Nanobody variants against a bacterial DUF4926 domain-containing protein

Target, the DUF4926 domain-containing protein: MHTINLTRRKGDRRKIYRNFVTAYPLSLVRNMIPELDRVILTTNIPEYGLEKGDMGTVVLVHQGGKGYEVEFITLDGETVAIVSLFAAQVRPISSREIAHARVIN

Starting nanobody, numbered sequentially along the chain: EVQLVESGGGLVKPGGSLRLSCAASGFTGDDPRNAWFRQAPGKEREFVSAILVNGRTKYADSVKGRFTISRDNAKNSLYLQMNSLRAEDTAVYYCARLEGFGGLQRPGDYDYWGQGTLVTVSS

In silico complex, binder last:
């Protein structure tokens, strides 16, 4: 039974998205992307106008690298979005990549 | 019972300061994003500031350098120190908590909300 009050919003549709802390063993060593490292989106996120290939910065590592809080900014420094993402939705940058600029509308 | 309760709102002159508090109770989530939002009359609710579990903070551009978010884990309390207040800061301020997947600046993604506390900045 869920406790419900005016300050609470709870729905079953969110349980898959909330469970960064699922039963997967935390002791499993992963290729964790460190905080402040750059990452590249591997998928679109239409609700924020973000597209595959957009670059962001990790601002928090969730559950040993199962997910990340990622900040996307414009080149002039304005925050477009800060979103929680599953690890599969980002990849680290490579030393042989050239930055590519996309205009947001 | 899960609750967020804001306090500390009031009337203040331009250039003044005010400190908001948000008392949280009944929460068990592991990776909360604690945030302040505000809503001015006739406008949509807008992001003000957030603090992550690692202590990192984020601010809306309009409040950077003037507002400071902080947290006291022993008291389960979130604070917003507001300095150099301006008339455009007049709004109802809300404490909010995001436990799941979502956008930090997106009010529709937040799971829990307080009732709000009114801040009026006026001569």
């Amino acid at each position: 039974m869920h406790t419900i009050n005016l300050t609470r919003r709870k729905g079953d549709r969110r349980k898959i998205y909330r469970n960064f802390v699922t039963a997967y063993p935390l002791s499993l060593v992963r290729n964790m992307i460190p905080e402040l490292d750059r990452v590249i989106l591997t998928t679109n996120i239409p609700e924020y106008g973000l597209e595959k290939g957009d670059m962001g910065t990790v601002v928090l590592v969730h559950q040993g690298g199962k997910g990340y809080e990622v900040e996307f900014i414009t080149l002039d420094g304005e925050t477009v979005a800060i979103v929680s993402l599953f690890a599969a939705q980002v990849r680290p940058i490579s030393s042989r990549e050239i930055a590519h600029a996309r205009v947001i509308n | 019972e899960v609750q967020l309760v804001e306090s500390g709102g009031g009337l203040v002159k331009p250039g003044g300061s005010l400190r908001l508090s948000c008392a949280a109770s009944g929460f068990t989530g592991d990776d909360p994003r604690n945030a302040w939002f505000r809503q001015a009359p006739g406008k949509e609710r807008e992001f003000v500031s957030a603090i992550l579990v690692n202590g990192r903070t984020k601010y809306a551009d309009s409040v950077k350098g003037r507002f400071t978010i902080s947290r006291d884990n022993a008291k389960n309390s979130l604070y917003l120190q507001m300095n150099s207040l301006r008339a455009e800061d007049t709004a109802v301020y809300y404490c909010a908590r995001l436990e799941g997947f979502g956008g930090l600046q997106r009010p529709g993604d937040y799971d829990y909300w307080g009732q709000g506390t009114l801040v009026t900045v006026s001569s």

All structures and binding effects described here were predicted by computation, and none was measured in a laboratory.

Trial 1 made the swap Asp31→Tyr in CDR1, and the predicted effect was strongly negative. Asp31 had rested against target His62 and hydrogen-bonded to it, whereas the variant could not be placed reliably on the target. The ring may be too bulky for this site. The starting design remained the baseline.

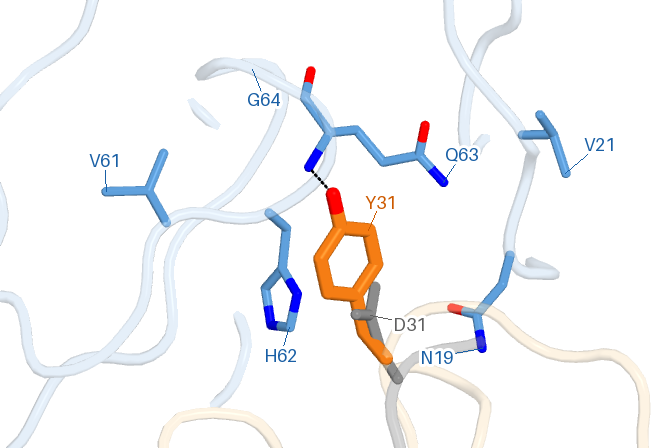
Asp31→Tyr near target Val61, His62 and Gln63, with the old side chain gray, the new one orange and target residues blue. In every panel, a dashed line is a polar contact in that particular model; the discussion ignores those that don't recur across predictions.

Trial 2, Gly103→Ala in CDR3, ranked better and became the baseline. Glycine had only grazed target Tyr48, Ile82 and Val83, while the added methyl group sat against Tyr48, plausibly filling a small hydrophobic gap. As the binder resettled, its Phe101 backbone gained a hydrogen bond to target Arg13 and its Gln105 gained one to the target Val80 backbone, although its Arg106 lost packing against target Glu47.

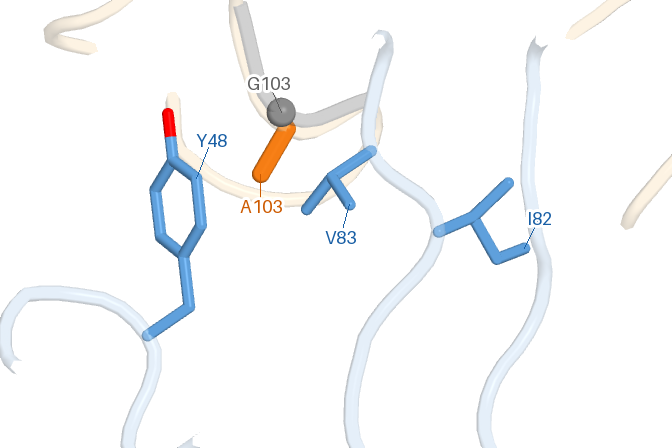
Gly103→Ala beside target Tyr48, Ile82 and Val83.

In trial 3, Asp111→Trp in CDR3 was computed to be unfavorable and was dropped. Aspartate had brushed target Lys10 and Arg13. Tryptophan lay against target Thr7 and Arg14, and the hydrogen bond from binder Phe101 to target Arg13 disappeared. An acidic side chain may suit this basic stretch better.

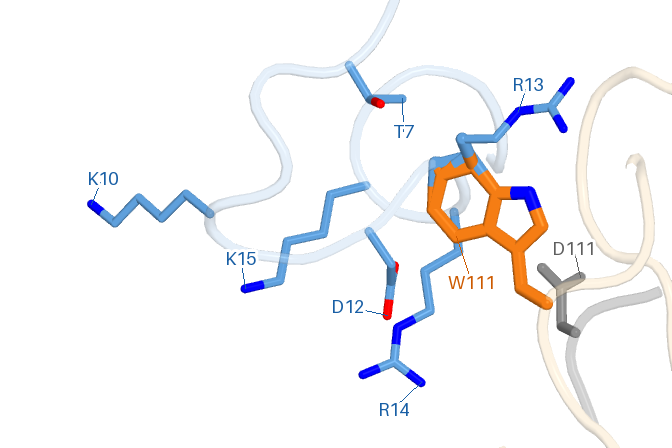
Asp111→Trp with target Thr7, Lys10, Arg13 and Arg14.

Trial 4 combined Arg56→Ile/Phe101→Met, in CDR2 and CDR3, and the modelled interface improved. Ile56 kept contact with target Val59 but gave up arginine's hydrogen bond to that backbone, its salt bridge to target Glu35 and its contact with Leu36. Met101 still covered target Ser84, Leu85 and Phe86, without phenylalanine's links to Arg13, Ile16, Tyr17 and Phe20. These losses do not explain the gain, and neither swap can be credited alone. Both entered the baseline.

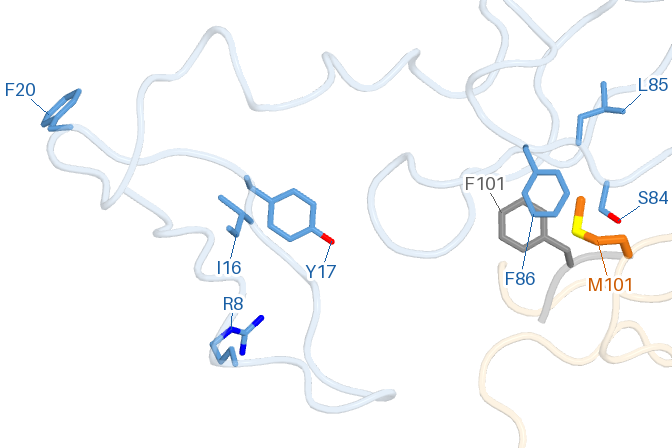
Phe101→Met among target Ile16, Tyr17, Phe20, Ser84, Leu85 and Phe86.

Trial 5 tried Asp31→Asn in CDR1, and predicted binding was reduced. In this baseline aspartate simply leaned on target His62, while asparagine formed a hydrogen bond to it. That change does not account for the result, though the negative charge may matter. Asp31 stayed.

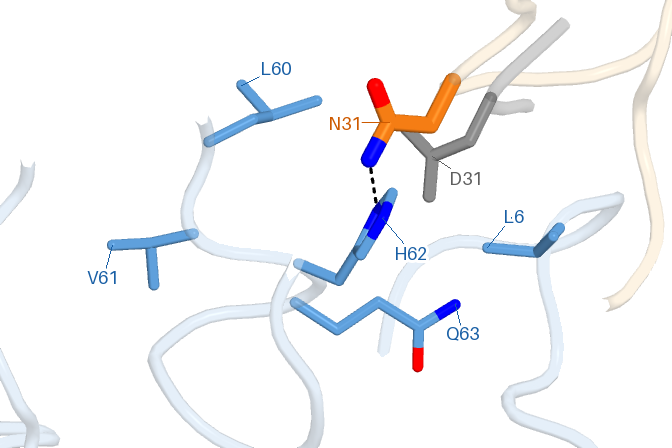
Asp31→Asn near target Leu60, Val61, His62 and Gln63.

With Gly100→Thr in CDR3, trial 6 left predicted binding essentially unchanged. Both residues only skimmed target Ser84, so the added side chain apparently found little to engage. The swap was not kept.

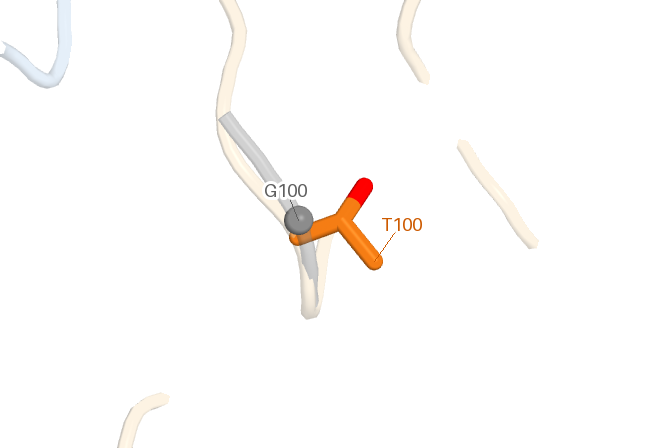
Gly100→Thr, with no target residue close enough to be drawn.

Trial 7, Gln105→His in CDR3, ranked worse and was set aside. Both side chains lay against target Ala81, but histidine lacked glutamine's hydrogen bond to the target Ile82 backbone. The cost could reflect that loss or an awkward fit of the rigid ring beside the strand.

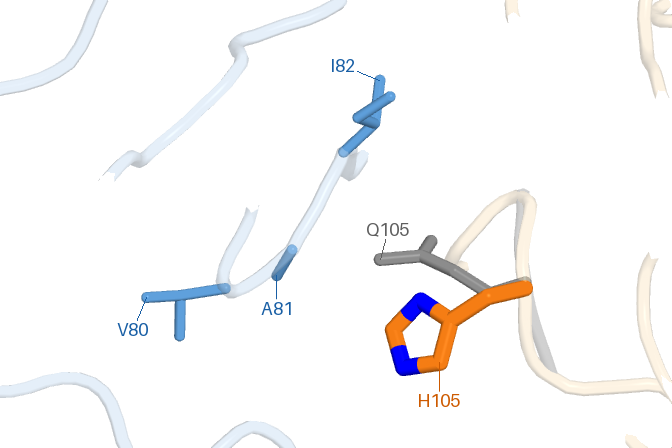
Gln105→His beside target Val80, Ala81 and Ile82, with the old binder laid onto the new pose.

Trial 8 paired Met101→Val/Ala103→Val in CDR3, and the modelled interface deteriorated sharply. Val101 touched target Phe20 and Ser84 but no longer reached Leu85 or Phe86. Val103 added target Val83 to the existing Tyr48 contact. Valine may be too short at 101 or too wide at 103, and the trial could not separate these possibilities. Neither swap was retained.

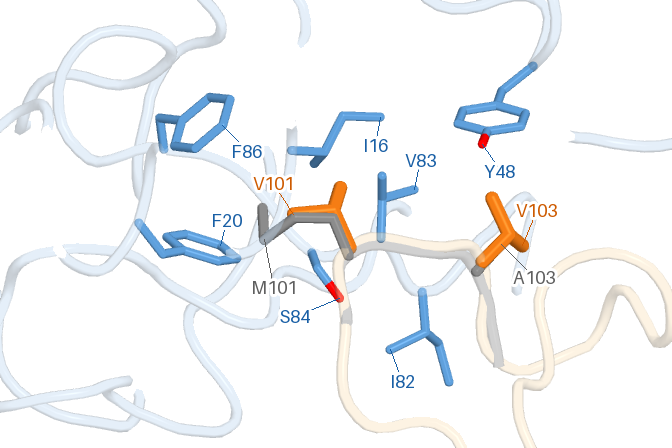
Met101→Val/Ala103→Val with target Phe20, Tyr48, Val83, Ser84 and Phe86, the old binder overlaid on the new pose.

In trial 9, Lys58→Asn in CDR2 had a roughly neutral predicted effect, and the baseline stood. Asparagine lost the salt bridge to target Glu71 while staying against target Ile82. This suggests the charge pair contributed little, as is common when water competes for both partners.

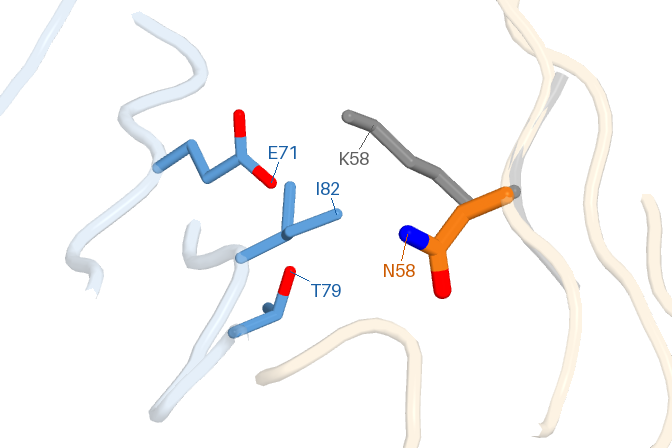
Lys58→Asn near target Glu71, Thr79 and Ile82, with the old binder laid onto the new pose.

Trial 10 introduced Gly102→Tyr/Ala103→Met in CDR3, which was computed to be highly unfavorable and was discarded. The Gly102 backbone had hydrogen-bonded to target Ser84, with Ala103 against target Tyr48. The variant had no dependable placement to compare. A loop running this close to the target probably lacks room for one or both large side chains.

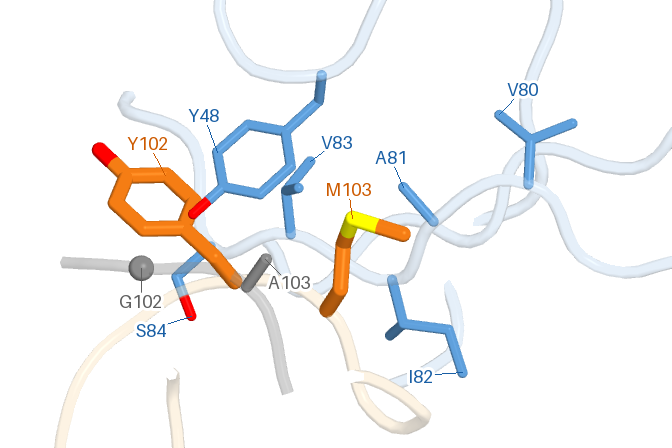
Gly102→Tyr/Ala103→Met with target Tyr48, Ile82, Val83 and Ser84.

Trial 11 made Lys58→Phe/Gln105→Leu, in CDR2 and CDR3, and predicted binding was improved. Phe58 replaced the salt bridge with packing across target Val59, Glu71 and Ile82. Leu105 only brushed target residues 79 to 82, giving up glutamine's closer Ala81 contact and its hydrogen bond to the Ile82 backbone, so that bond was dispensable here. An aromatic ring over a largely nonpolar patch is a plausible benefit, but neither swap was tested alone. The pair joined the baseline.

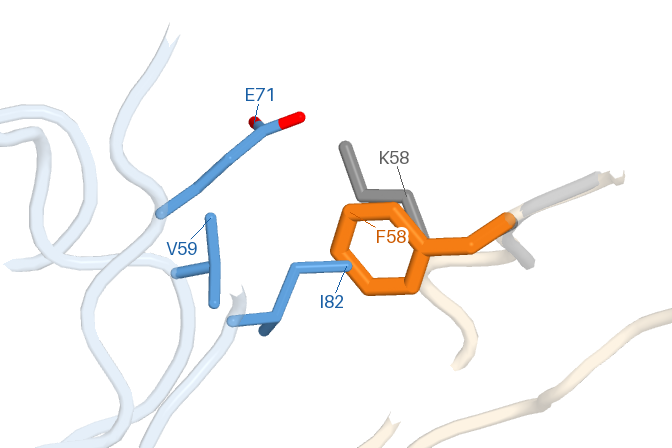
Lys58→Phe beside target Val59, Glu71 and Ile82.

Trial 12, Asp31→Tyr/Gly102→Ile in CDR1 and CDR3, ranked far worse and was dropped. The original residues had hydrogen-bonded to target His62 and Ser84, respectively, but the variant's position on the target was uncertain. Tyr31 alone had done the same in trial 1, so the share owed to Ile102 is unknown.

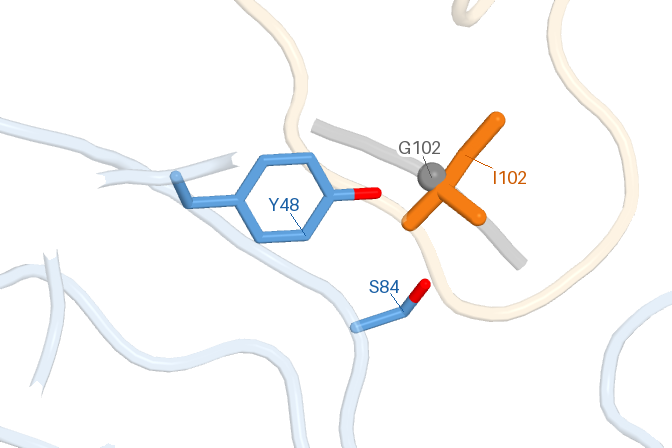
Gly102→Ile near target Tyr48 and Ser84, with the variant laid onto the earlier design's pose.

For Asn54→Leu/Ile56→Val in CDR2, trial 13 gave a strongly negative predicted effect. Asn54 had hydrogen-bonded to target Glu35 and the Val59 backbone. Leucine, whose side chain can do neither, lay against target Arg9, Ile16 and Leu60, while the shorter Val56 scarcely reached target Val59. Binder Arg33 and Leu52 also lost their packing against target His62 and Val59, respectively. Either swap could have contributed, and neither was kept.

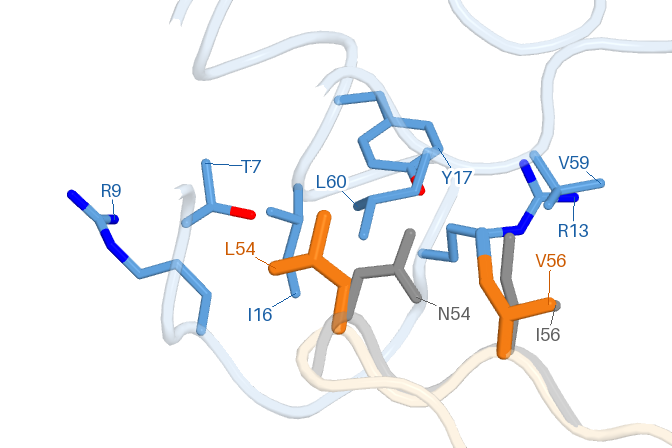
Asn54→Leu/Ile56→Val with target Arg9, Ile16, Val59 and Leu60, the old binder overlaid on the new pose.

Trial 14 tested Asn54→Met alone, and predicted binding was greatly reduced. Methionine made none of asparagine's hydrogen bonds and only grazed target Leu60, and binder Asp31 lost its packing against target His62. Together with trial 13, this suggests that position 54 needs a compact polar group to hold CDR2 in place. Asn54 stayed.

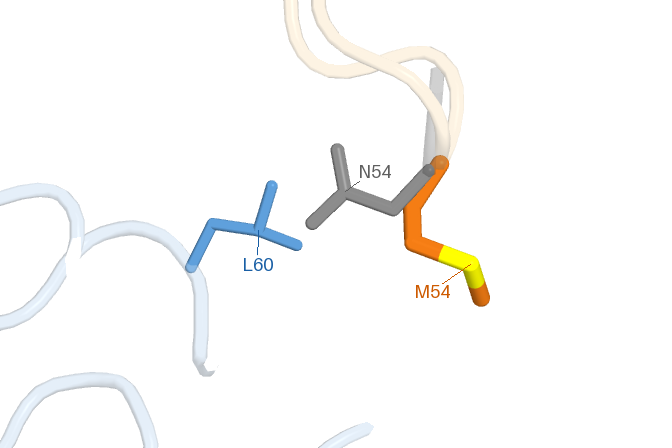
Asn54→Met beside target Leu60, with the old binder laid onto the new pose.

Trial 15 combined Thr28→Val/Leu52→Tyr, in CDR1 and CDR2, and ranked about level with the baseline. Position 28 had no consistent target contact with either residue. Tyr52 kept leucine's contacts with target Val59 and Leu60 and added packing and a hydrogen bond to Glu69. Binder Asp31 gained contact with target Leu60, while binder Arg33 lost target His62. Gains and losses may have cancelled, and the pair was not adopted.

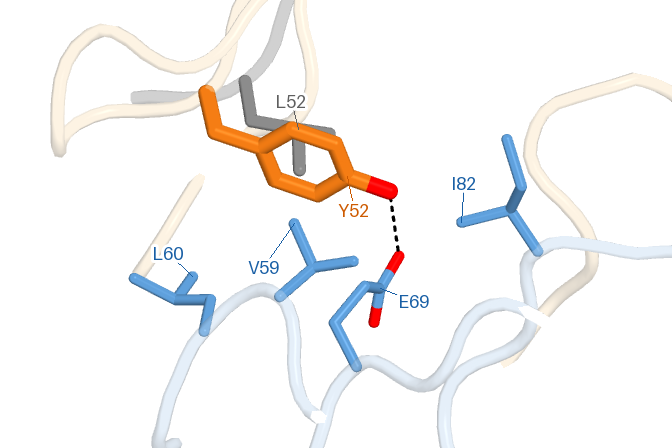
Leu52→Tyr among target Val59, Leu60, Glu69 and Ile82.

In trial 16, Met101→Gln in CDR3 was computed to be unfavorable. Glutamine stayed against target Phe86 and hydrogen-bonded to target Gln89 and the Ser84 backbone, but lost methionine's packing against Ser84 and Leu85. Nonpolar coverage seems to be worth more here than added hydrogen bonds. Met101 was retained.

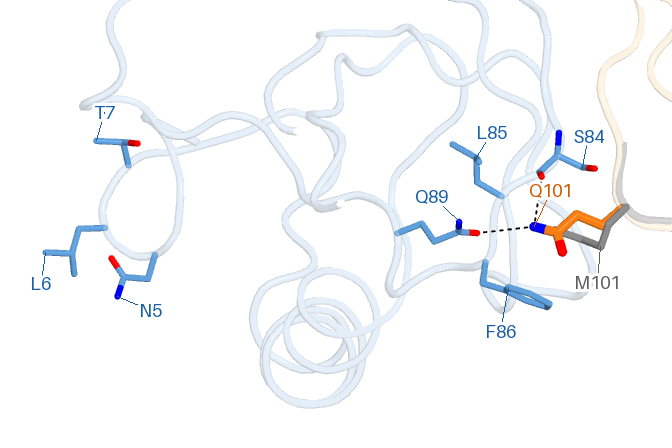
Met101→Gln with target Ser84, Leu85, Phe86 and Gln89.

Trial 17 made Gly29→Arg/Glu99→Arg, in CDR1 and CDR3, and the modelled interface deteriorated severely. Position 29 had no lasting target contact before or after. Arg99 lost glutamate's salt bridge to target Arg9 and found no new partner. The binder moved so that its Pro32 met target His62 in place of its Asp31 and Arg33, and its framework Asp61 approached the like-charged target Glu78. Charge reversal at 99 is the likelier cause, though it was not isolated. The baseline was kept.

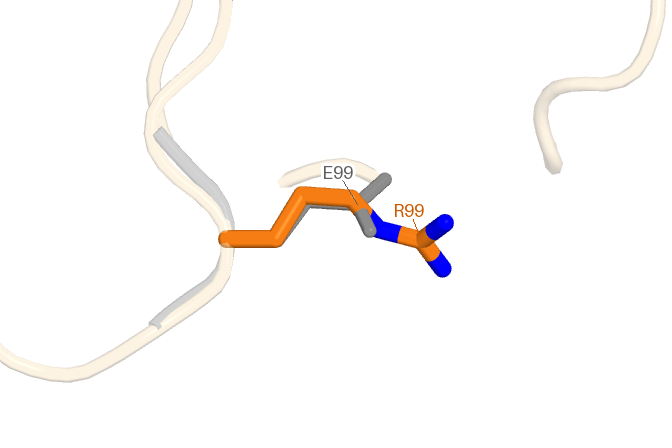
Glu99→Arg, with the old binder laid onto the new pose and no target residue close enough to be drawn.

The best design overall came from trial 11. It carried Arg56→Ile/Lys58→Phe/Phe101→Met/Gly103→Ala/Gln105→Leu, ranked far better than the start, and had a confidently predicted interface.

Final sequence: EVQLVESGGGLVKPGGSLRLSCAASGFTGDDPRNAWFRQAPGKEREFVSAILVNGITFYADSVKGRFTISRDNAKNSLYLQMNSLRAEDTAVYYCARLEGMGALLRPGDYDYWGQGTLVTVSS

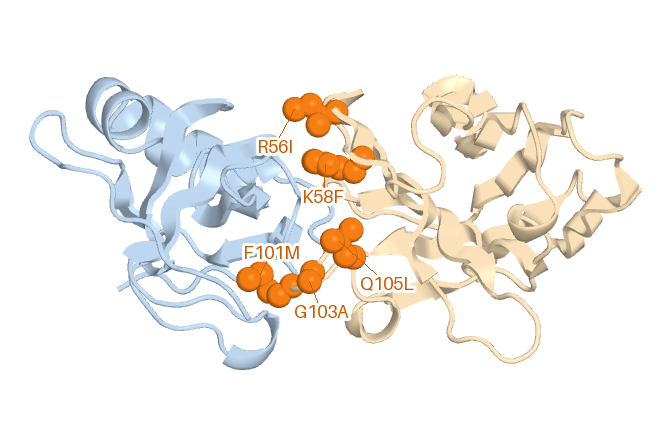
The whole final complex, with the target pale blue, the binder pale orange and side chains that differ from the start as orange spheres.

The predictions favor a binder whose CDR3 runs closely along the target's strand from Ile82 to Phe86, with binder Gly102 and Leu104 pairing backbone to backbone with target Ser84 and Ile82. Around that pairing they favor a long nonpolar side chain such as methionine at 101, and a small alanine at 103 against target Tyr48, which binder Arg106 and Asp109 also contact.

In CDR2, the favored arrangement has hydrophobic residues at 52, 53, 56 and 58 covering target Val59, Leu60 and Ile82, with binder Asn54 hydrogen-bonding to target Glu35 and the Val59 backbone. Salt bridges from 56 and 58 were dispensable. The best model keeps its charged contacts elsewhere: binder Asp31 with target His62, binder Arg33 with target Glu69, and binder Glu99 and Asp111 with target Arg9.

Single swaps in the models argue against tyrosine or asparagine at 31, methionine at 54, glutamine at 101, histidine at 105 and tryptophan at 111. Paired swaps argue, less certainly, against added bulk at 102 and 103, shorter side chains at 56 and 101, and a positive charge at 99.